The binder, a nanobody, covers a patch of its target where an exposed tryptophan and its strand neighbors sit near a group of acidic side chains. One side of the patch offers a flat, greasy surface, and the other offers negative charge. The target is the large ribosomal subunit protein eL31 from Thermoplasma, a part of the ribosome, and the sequence shown may be one domain of it.

Target sequence: MADETVAQEVIINVPLRDAKASSRKRRADTAVSILRNFVSKKMKIDKGKIWIDPKVSEKIWERGREHIPSKMSVKVIKLEEGTTEIIMP

Starting binder: QVQLVESGGGSVQAGGSLRLSCAASGSSISDYLVGWYRQAPGKQRELVAAIFDARQIYYADFVKGRFTISRDNAKNTVYLQMNSLKPEDTAVYYCKARRLIRGPSLRYDAYWGQGTQVTVSS

Modelled complex:
């Protein structure tokens, strides 16, 4: 127990507008990738070690996979062991 | 409470294959982040691969292309298929499972198996 200790947590606003450059069928998947890349760059972490809570993904595509929000607020939790989670605030 | 049991280790020649299993009991781990770690003698434990769902899978740079992690929720089991094994893959392999953080808690339960030995000879 207690193998995971929170090193940092922050709420950030992530622009998702660029996902509209993808085909309509792929916009939701592209938005998830944009979210991961944005957090990776802003927090300077390996994007392969970012884990996104399903509730975040569900929020992105709640109006269908073609109608994604232009921006989104998320909570980013960095763990001392080097991984990061993205959850809803 | 979750208990994890690793199996499928053993001795193989270089170039061979092994499939490790991490079977969970006590509770479902279907919504857990599950990782395979390895530790060779005199070295620190290192992450090999991890899976949360079909779209969120991580592989360490040293194992990409040779190993595949997968999950079977019906069997409450996570697998590591290890192909093209090299002598440097020799280590004890451990399974770790935890839930994602969903609240203000600064502490998280993580469960470890006791490990399974993998030995790759030339």
């Amino acid at each position: 127990m207690a193998d995971e200790t929170v090193a940092q947590e922050v709420i950030i606003n992530v622009p998702l507008r660029d996902a509209k450059a993808s085909s309509r069928k792929r916009r939701a998947d592209t938005a998830v990738s944009i979210l991961r890349n944005f957090v990776s760059k802003k927090m300077k972490i390996d994007k392969g070690k970012i884990w996104i809570d399903p509730k975040v993904s569900e929020k992105i595509w709640e109006r269908g996979r073609e109608h994604i929000p232009s921006k989104m607020s998320v909570k980013v939790i960095k763990l001392e062991e080097g991984t990061t989670e993205i959850i809803m605030p | 409470q979750v208990q994890l049991v690793e199996s499928g280790g053993g001795s193989v020649q270089a170039g061979g294959s092994l499939r490790l299993s991490c079977a969970a009991s006590g509770s479902s781990i279907s919504d857990y982040l599950v990782g395979w770690y390895r530790q060779a003698p005199g070295k620190q434990r290192e992450l090999v691969a991890a899976i949360f769902d079909a779209r969120q899978i991580y592989y360490a740079d040293f194992v990409k292309g040779r190993f595949t992690i997968s999950r079977d929720n019906a069997k409450n089991t996570v697998y590591l298929q290890m192909n093209s094994l090299k002598p440097e893959d020799t280590a004890v392999y451990y399974c770790k499972a935890r839930r994602l953080i969903r609240g203000p808690s600064l502490r998280y339960d993580a469960y470890w198996g006791q490990g399974t030995q993998v030995t790759v000879s030339s």

Residues are numbered sequentially along each chain, so binder numbers may differ from the usual antibody schemes. Nothing here has been measured in a laboratory: the structures and the outcomes alike are computed.

In the starting model, the binder's L33, A50, F52, Q56 and Y58 gather around the target's W51. Its CDR3 loop carries K96 and R98 to the target's E4, E81 and E85, while I101, L106 and Y108 lie against nonpolar residues such as V6 and L79. Each variant below changes the best design so far, and the question can be guessed at before reading on.

**Variant 1: Q56K**

Does Q56K, in CDR2, reduce the binder's predicted affinity for the target? Yes, by a large margin, and the starting design stays the best so far. Q56 lies against the target's W51 and I52 and hydrogen-bonds to the backbone of I52. K56 loses these contacts, bonds to the backbone of the target's G48 instead, and comes near the target's R36. The binder also settles differently on the surface. Two positive charges side by side probably repel, which may explain much of the loss.

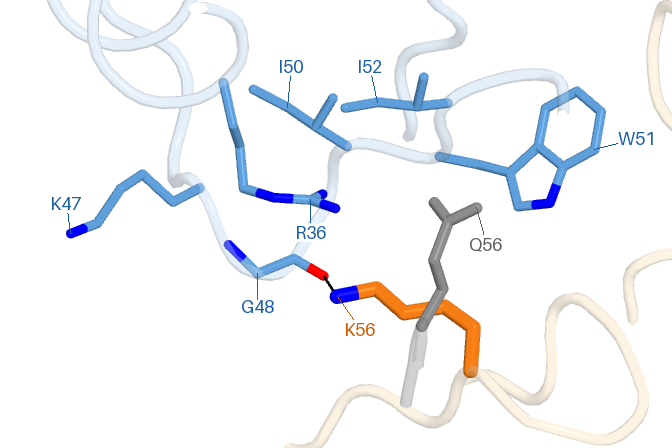
Q56K beside the target's R36, G48, W51 and I52, with the old side chain gray, the new one orange and the target's residues blue. Here and below, any dashes link polar atoms that lie close in one sampled model; some don't hold up in repeat predictions, and the text doesn't count them.

**Variant 2: Y58W + R99H + R107D + Y108V**

Were the binder to carry Y58W in CDR2 and R99H + R107D + Y108V in CDR3, how would it fare against the best design so far? Likely worse, by the prediction, so the changes are dropped. W58 keeps the tyrosine's contacts with the target's G48, K49 and W51. Y108 lies against the target's E4, V6 and L79, but V108 only grazes D3 and E4. D107 also puts a negative charge near the target's D3. The smaller V108 plausibly costs contact, though the four changes cannot be separated.

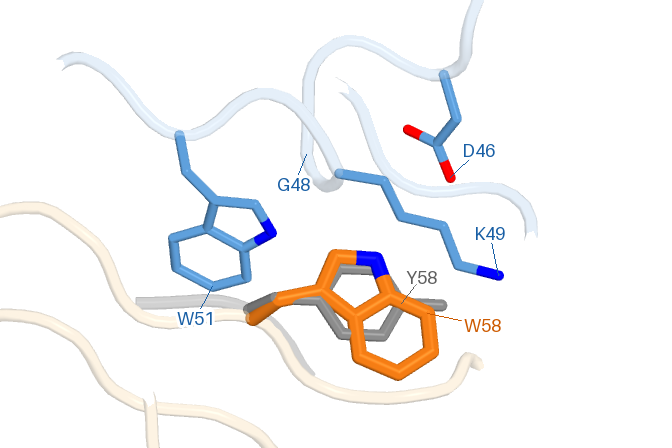
Y58W beside the target's D46, G48, K49 and W51.

**Variant 3: R98Q + L100H + A110R**

Consider R98Q + L100H + A110R, all in CDR3. Do they raise, lower or preserve predicted binding to the target? They lower it greatly, and the best design so far is unchanged. R98 forms salt bridges with the target's E81 and E85; Q98 keeps only a hydrogen bond to E85. H100 leaves the target's D53 and E85 for I87, while R110 gains a salt bridge with E4. Neutral glutamine cannot replace arginine's charge, which may matter here, but no single change can be blamed.

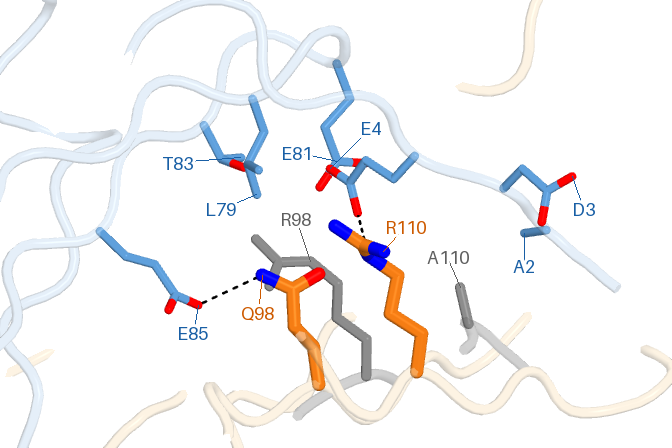
R98Q and A110R beside the target's E4, E81, T83 and E85.

**Variant 4: A110D**

Is predicted binding to the target enhanced by the A110D variant, a single change late in CDR3? No, it is strongly diminished, and A110 stays. The alanine makes only slight contact with the target's M1 and E4. D110 places a negative charge close to E4, and elsewhere the binder's L100 leaves the target's D53 and E85. Repulsion between the two acids is a likely reason for the loss.

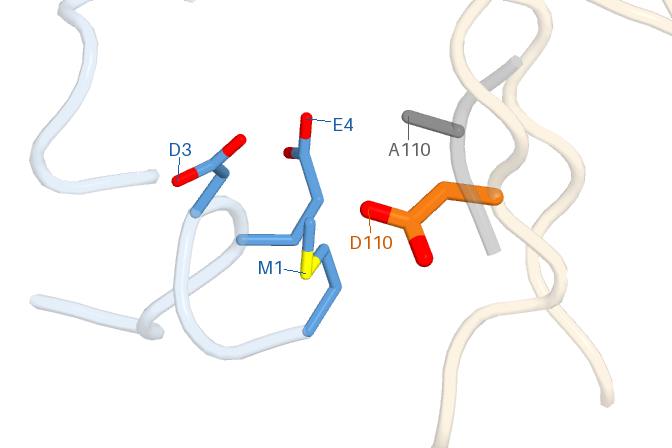
A110D beside the target's M1, D3 and E4.

**Variant 5: Y58D + L100I + I101Q + Y108K**

Does the combination Y58D + L100I + I101Q + Y108K reduce the binder's predicted affinity for the target? Yes, greatly, and none of it is carried forward. D58 gains a salt bridge with the target's K49, and I100 keeps the leucine's contacts with D53 and E85. Q101 keeps its backbone hydrogen bond to E85 but no longer lies against L79. K108 has no steady contact where Y108 had three partners. Swapping nonpolar or aromatic surface for polar chains probably hurts, though the share of each change is unknown.

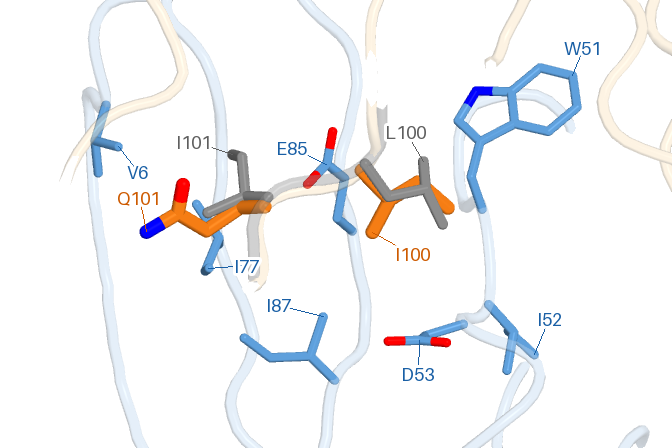
I101Q and L100I beside the target's W51, D53, I77, E85 and I87.

**Variant 6: I51V + Q56M + R102M**

Were the binder to carry I51V + Q56M in CDR2 and R102M in CDR3, how would it fare against the best design so far? Likely far worse, by the prediction, so the best is unchanged. Before the changes, I51 touches the target's W51 lightly, Q56 holds W51 and I52, and R102 forms a salt bridge with the target's D53. Afterward, the model does not place these residues reliably enough for their contacts to be read. The cause of the loss therefore stays open.

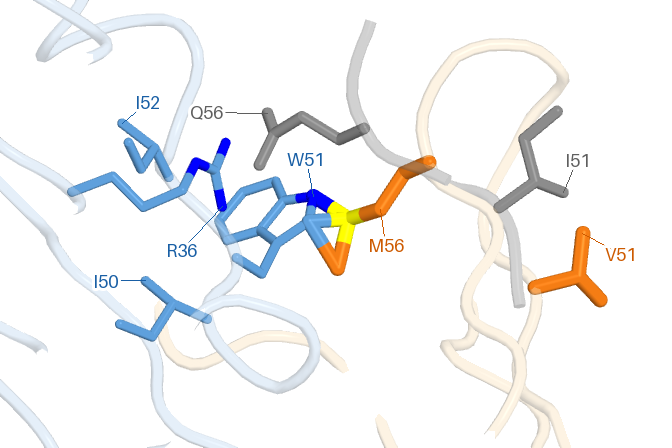
Q56M and I51V beside the target's R36, I50, W51 and I52.

**Variant 7: A50Q + Y58V + L100V**

Consider A50Q + Y58V in CDR2 with L100V in CDR3. Does the set raise, lower or preserve predicted binding to the target? It lowers it greatly, and the best design so far stands. Q50 adds a hydrogen bond to the target's W51 while still lying against it. V58 loses K49, and V100 moves from D53 and E85 to I87. Nearby, the binder's I101 loses its contacts with the target's L79 and E85. Valine's smaller side chain may cover less surface at position 58, but the variant does not isolate that effect.

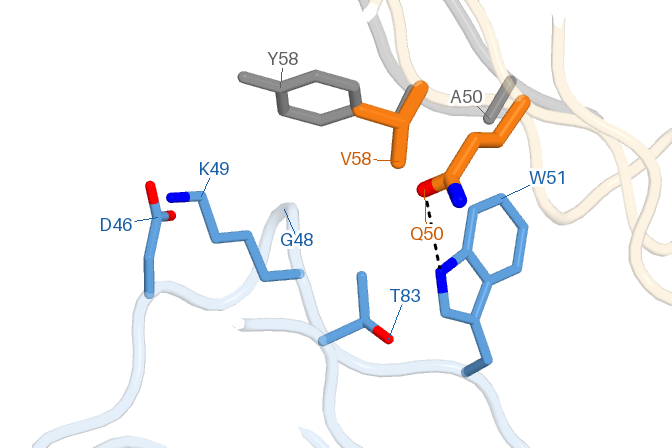
Y58V and A50Q beside the target's G48, K49, W51 and T83.

**Variant 8: L33R + F52T + S105A**

Is predicted binding to the target enhanced by L33R in CDR1, F52T in CDR2 and S105A in CDR3? No, it is diminished, and the changes are not kept. R33 gains salt bridges with the target's D53 and E85 and still lies against W51. T52 keeps W51 but loses P54, and position 105 has no steady contact before or after. The whole binder shifts, and R55 loses its salt bridge with the target's D29. New salt bridges evidently do not guarantee a better prediction; the small, polar threonine may be part of the cost.

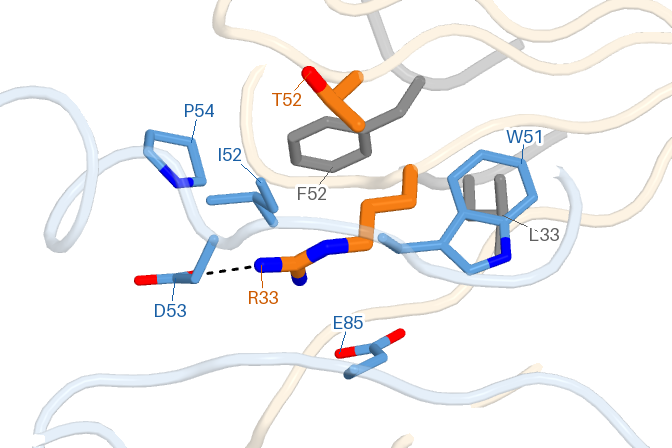
L33R and F52T beside the target's W51, D53, P54 and E85.

**Variant 9: R107G**

Does R107G, in CDR3, reduce the binder's predicted affinity for the target? No, it leaves it about the same, and the best design so far keeps R107. The arginine has no steady contact to lose, and G107 only grazes the target's E4. Next door, Y108 trades its side-chain contact with E4 for a hydrogen bond between the two backbones. An arginine without a steady partner probably contributes little here.

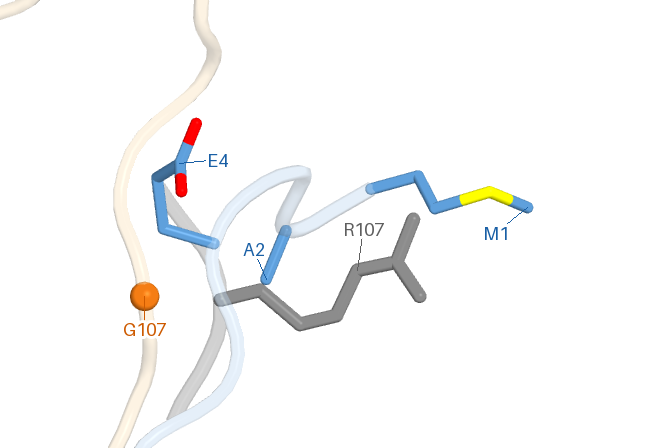
R107G beside the target's M1, A2 and E4.

**Variant 10: L33I + R55I + I101V**

Were the binder to carry L33I + R55I + I101V, one change in each CDR, how would it fare against the best design so far? Likely worse, by the prediction, so all three are set aside. I33 still lies against the target's W51. I55 loses the arginine's salt bridge with the target's D29, and V101 loses all steady contact, including a backbone hydrogen bond to E85. Losing the charge at position 55 may contribute, but so may the looser fit at 101.

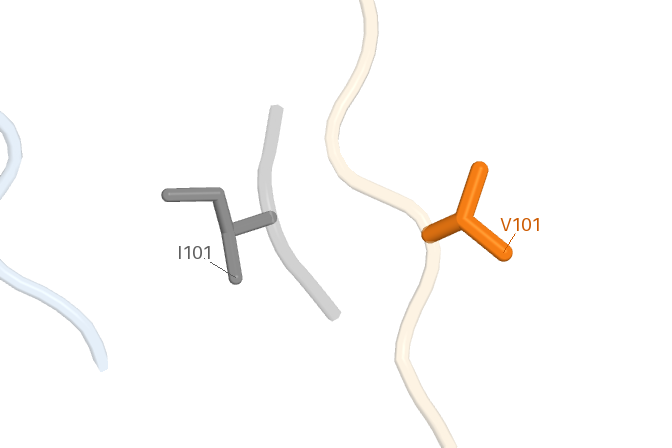
I101V, with the old binder laid onto the new placement; no target residue is close enough to be drawn.

**Variant 11: L33I + I101V + S105R**

Consider L33I + I101V again, now with S105R in CDR3 and R55 left in place. Does the set raise, lower or preserve predicted binding to the target? It raises it, and this variant becomes the best design so far. I33 again lies against the target's W51. This time V101 keeps its backbone hydrogen bond to E85 and lies against that residue, though it gives up I77 and L79. R105 only brushes V6. The binder's L106 and the target's V6 now join backbone to backbone. Keeping the contact with E85 may help, but the variant does not show which change earns the gain.

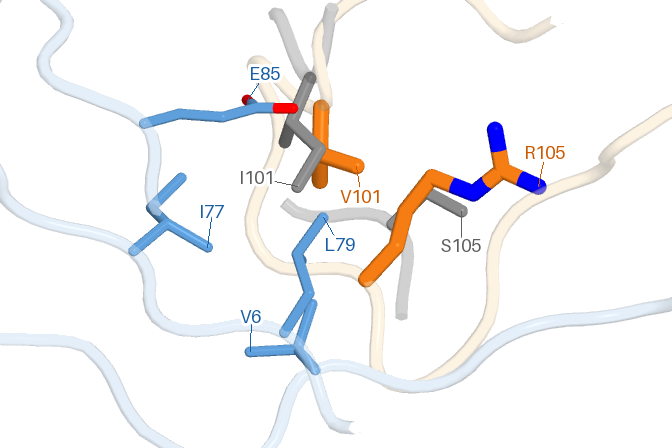
I101V and S105R beside the target's V6, I77, L79 and E85.

**Variant 12: L100P**

Is predicted binding to the target enhanced by the L100P variant, a single change in CDR3? Yes, it is enhanced, and P100 joins the best design so far. L100 lies against the target's D53 and E85, whereas P100 lies against W51. Around it, F52 reaches K49 and T83, and the binder's own D53 hydrogen-bonds to the target's W51. In exchange, A50 leaves W51 and R55 loses its salt bridge with the target's D29. A nonpolar proline probably suits the tryptophan better than leucine suits two acids.

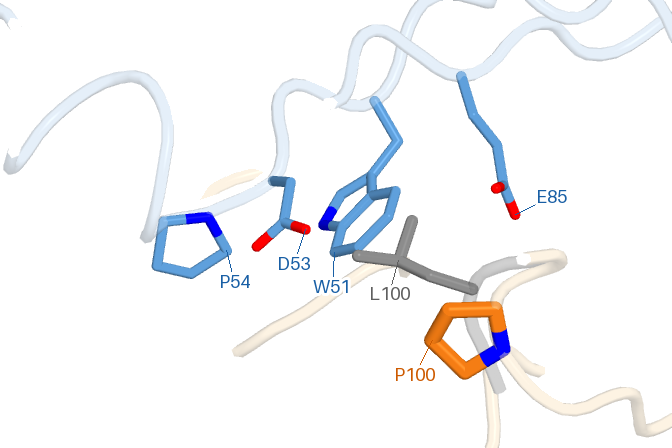
L100P beside the target's W51, D53, P54 and E85.

**Variant 13: P104G**

Does P104G, in CDR3, reduce the binder's predicted affinity for the target? No, it leaves it about the same, and the best design so far keeps P104. The proline touches the target's E9 and K75 only lightly, while G104 makes a backbone hydrogen bond to E9. Meanwhile R102 loses its salt bridge with the target's D53, and Y108 loses a hydrogen bond to the backbone of E81. These gains and losses may roughly cancel.

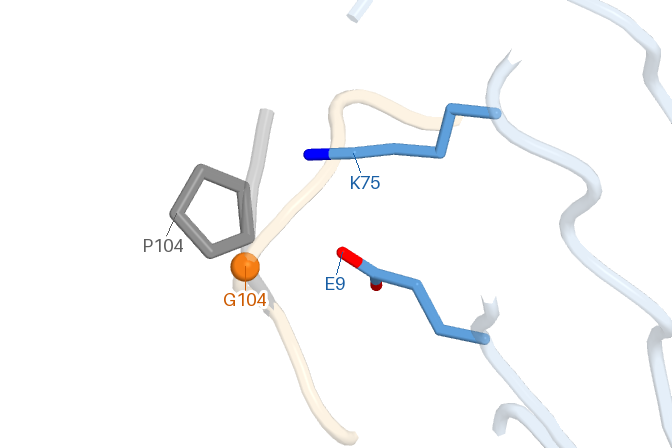
P104G beside the target's E9 and K75.

**Variant 14: Y58L + P100L + L106S**

Were the binder to carry Y58L in CDR2 and P100L + L106S in CDR3, how would it fare against the best design so far? Likely far worse, by the prediction, so P100 and its neighbors stay. L58 keeps the target's G48 and K49 and adds W51. L100 returns to the target's D53 and E85, and the binder's D53 loses its hydrogen bond to W51. S106 has no steady contact, where L106 was bonded to V6 through the backbone. Undoing the proline's nonpolar contact with W51 is a plausible part of the loss, but not a proven one.

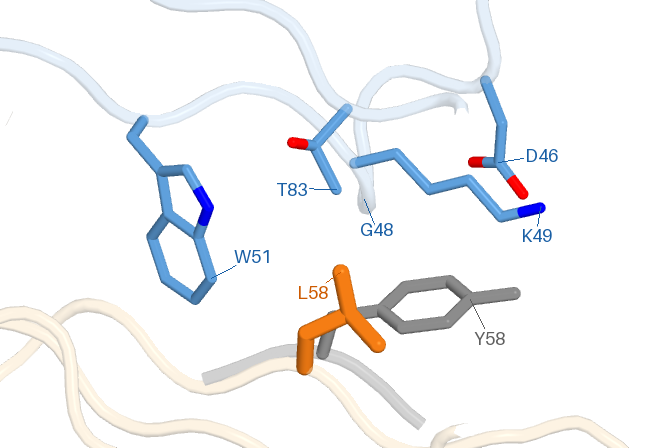
Y58L beside the target's G48, K49, W51 and T83.

**Variant 15: R55I + R102P + P104G + D109R**

Consider R55I in CDR2 with R102P + P104G + D109R in CDR3. Does the set raise, lower or preserve predicted binding to the target? It raises it, and all four changes enter the best design so far. Position 55 has no steady contact before or after. P102 gives up a salt bridge with the target's D53, and G104 again makes its backbone hydrogen bond to E9. D109 sits near the target's D3, acid beside acid; R109 forms a salt bridge with D3 and still lies against M1. That reversal of charge is a likely contributor, though the four changes arrive together.

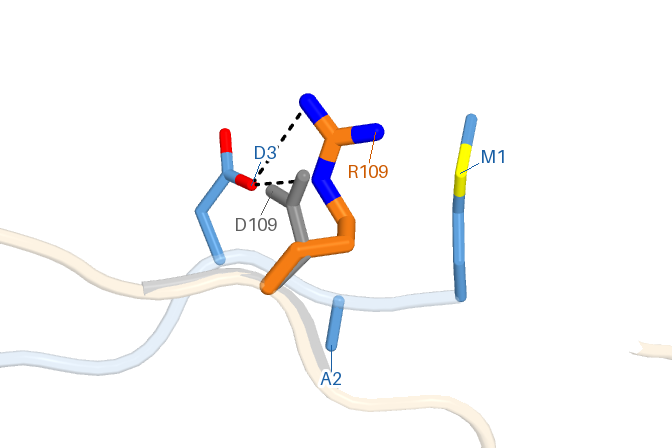
D109R beside the target's M1, A2 and D3.

**Variant 16: F52R + R107H + R109G + A110I**

Is predicted binding to the target enhanced by F52R in CDR2 and R107H + R109G + A110I in CDR3? No, it is strongly diminished, and the best design so far is untouched. R52 gains a salt bridge with the target's D53 but gives up K49 and T83. G109 loses both M1 and the salt bridge with D3. I110 keeps the alanine's contacts with A2 and E4, and H107 makes only light contact. Removing the positive charge at 109 may well hurt, but F52R could matter as much.

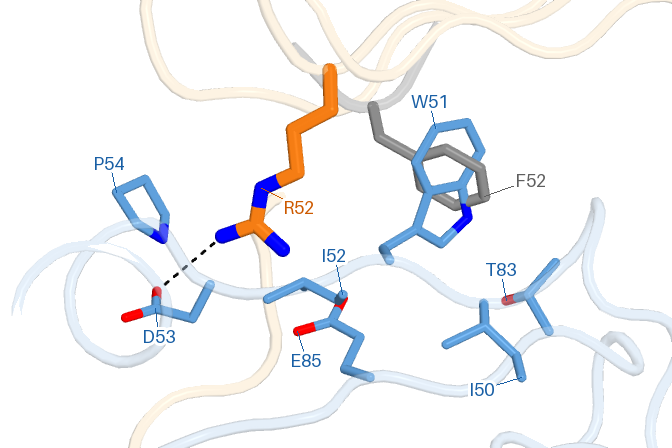
F52R beside the target's W51, D53, T83 and E85.

**Variant 17: F52I + Y58F + R105G**

Does F52I + Y58F + R105G reduce the binder's predicted affinity for the target? Yes, greatly, and none of the three is kept. I52 holds only the target's W51, where F52 also reaches K49 and T83. F58 keeps G48 and K49, and G105 makes the same faint contacts as R105. Elsewhere, the binder's D53 and Y108 lose hydrogen bonds to the target's W51 and to the backbone of E81. Isoleucine lacks phenylalanine's aromatic ring, which may explain part of the drop.

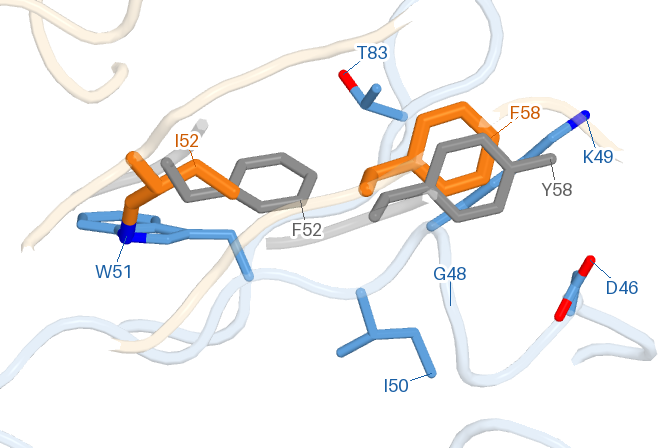
F52I and Y58F beside the target's G48, K49, W51 and T83.

**Variant 18: F52W + V101F + G103R + Y108H**

Were the binder to carry F52W in CDR2 and V101F + G103R + Y108H in CDR3, how would it fare against the best design so far? Likely far worse, by the prediction, so the changes are dropped. W52 keeps all of the phenylalanine's contacts, and F101 adds the target's E4 and V6. R103 hydrogen-bonds to the backbone of M88 and P89. However, H108 keeps only the backbone pairing with E4, and R98 loses its salt bridge with E81. The lost charge pairing may outweigh the added contacts, though its cause among the four changes is unclear.

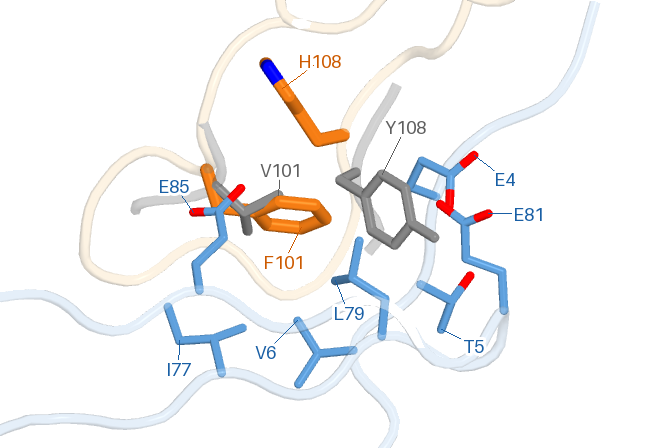
V101F and Y108H beside the target's E4, V6, L79, E81 and E85.

**Variant 19: Y58I**

Consider Y58I, a single change in CDR2. Does it raise, lower or preserve predicted binding to the target? It lowers it greatly, and Y58 stays. I58 still lies against the target's G48 and K49, so its own contacts do not explain the drop. The losses are nearby: I33 leaves W51, F52 leaves K49, and Q56 loses its hydrogen bond to R36. The binder's D61 also comes near the target's D46, acid beside acid. Isoleucine lacks tyrosine's ring and hydroxyl, so the tyrosine may help hold its neighbors in place.

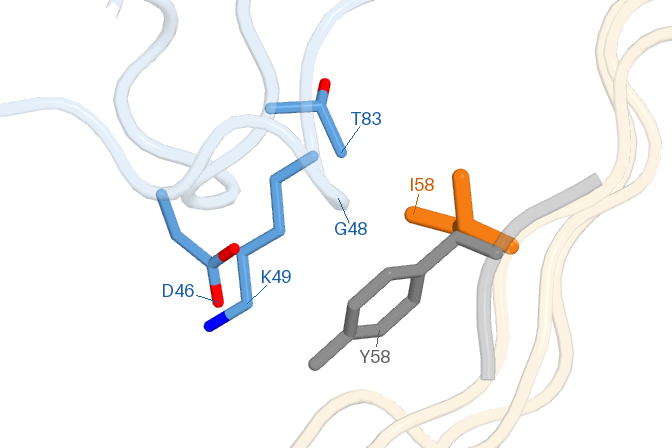
Y58I beside the target's D46, G48, K49 and T83.

**What this target favors**

The overall best is the design that took in R55I + R102P + P104G + D109R, on top of L33I + I101V + S105R and L100P. It is predicted to bind far better than the starting design.

Final binder: QVQLVESGGGSVQAGGSLRLSCAASGSSISDYIVGWYRQAPGKQRELVAAIFDAIQIYYADFVKGRFTISRDNAKNTVYLQMNSLKPEDTAVYYCKARRPVPGGRLRYRAYWGQGTQVTVSS

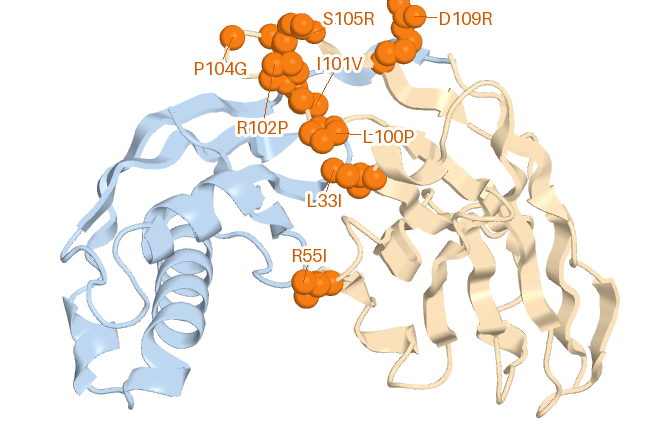
The whole final complex, with the target pale blue, the binder pale orange, and the side chains that differ from the start shown as orange spheres.

Around the target's W51, the predictions favor nonpolar and aromatic side chains. I33, F52 and P100 all rest against it. The proline has the firmest support, since L100P helps on its own. At position 52, threonine, arginine, isoleucine and even tryptophan appear only in losing groups, so phenylalanine is the safer choice, not a proven need. Y58 deserves protection: every replacement tried there sits in a losing variant, and Y58I loses heavily alone. Q56 suits its place as a neutral, polar residue, while a lysine there meets the target's R36.

Toward the target's acidic residues, the predictions favor positive charge in the right places. K96 and R98 reach E4, E81 and E85, and R109 reaches D3. K96 was never varied, and the cases for R98 and R109 rest on grouped changes. Position 110 seems to want something small and uncharged: aspartate beside E4 is costly alone, while arginine and isoleucine appear only in losing groups. Y108 offers both a ring and a hydroxyl, and valine, lysine and histidine all fall in losing groups. At 101, valine works when its backbone keeps hold of E85.

Other positions are more forgiving. Glycine at 104 or 107 changes little by itself, and the salt bridge from R102 appears dispensable. What to avoid is like charge beside like charge, loss of the ring at 58, and trust in a new salt bridge or extra contact by itself, since several losing variants gain one.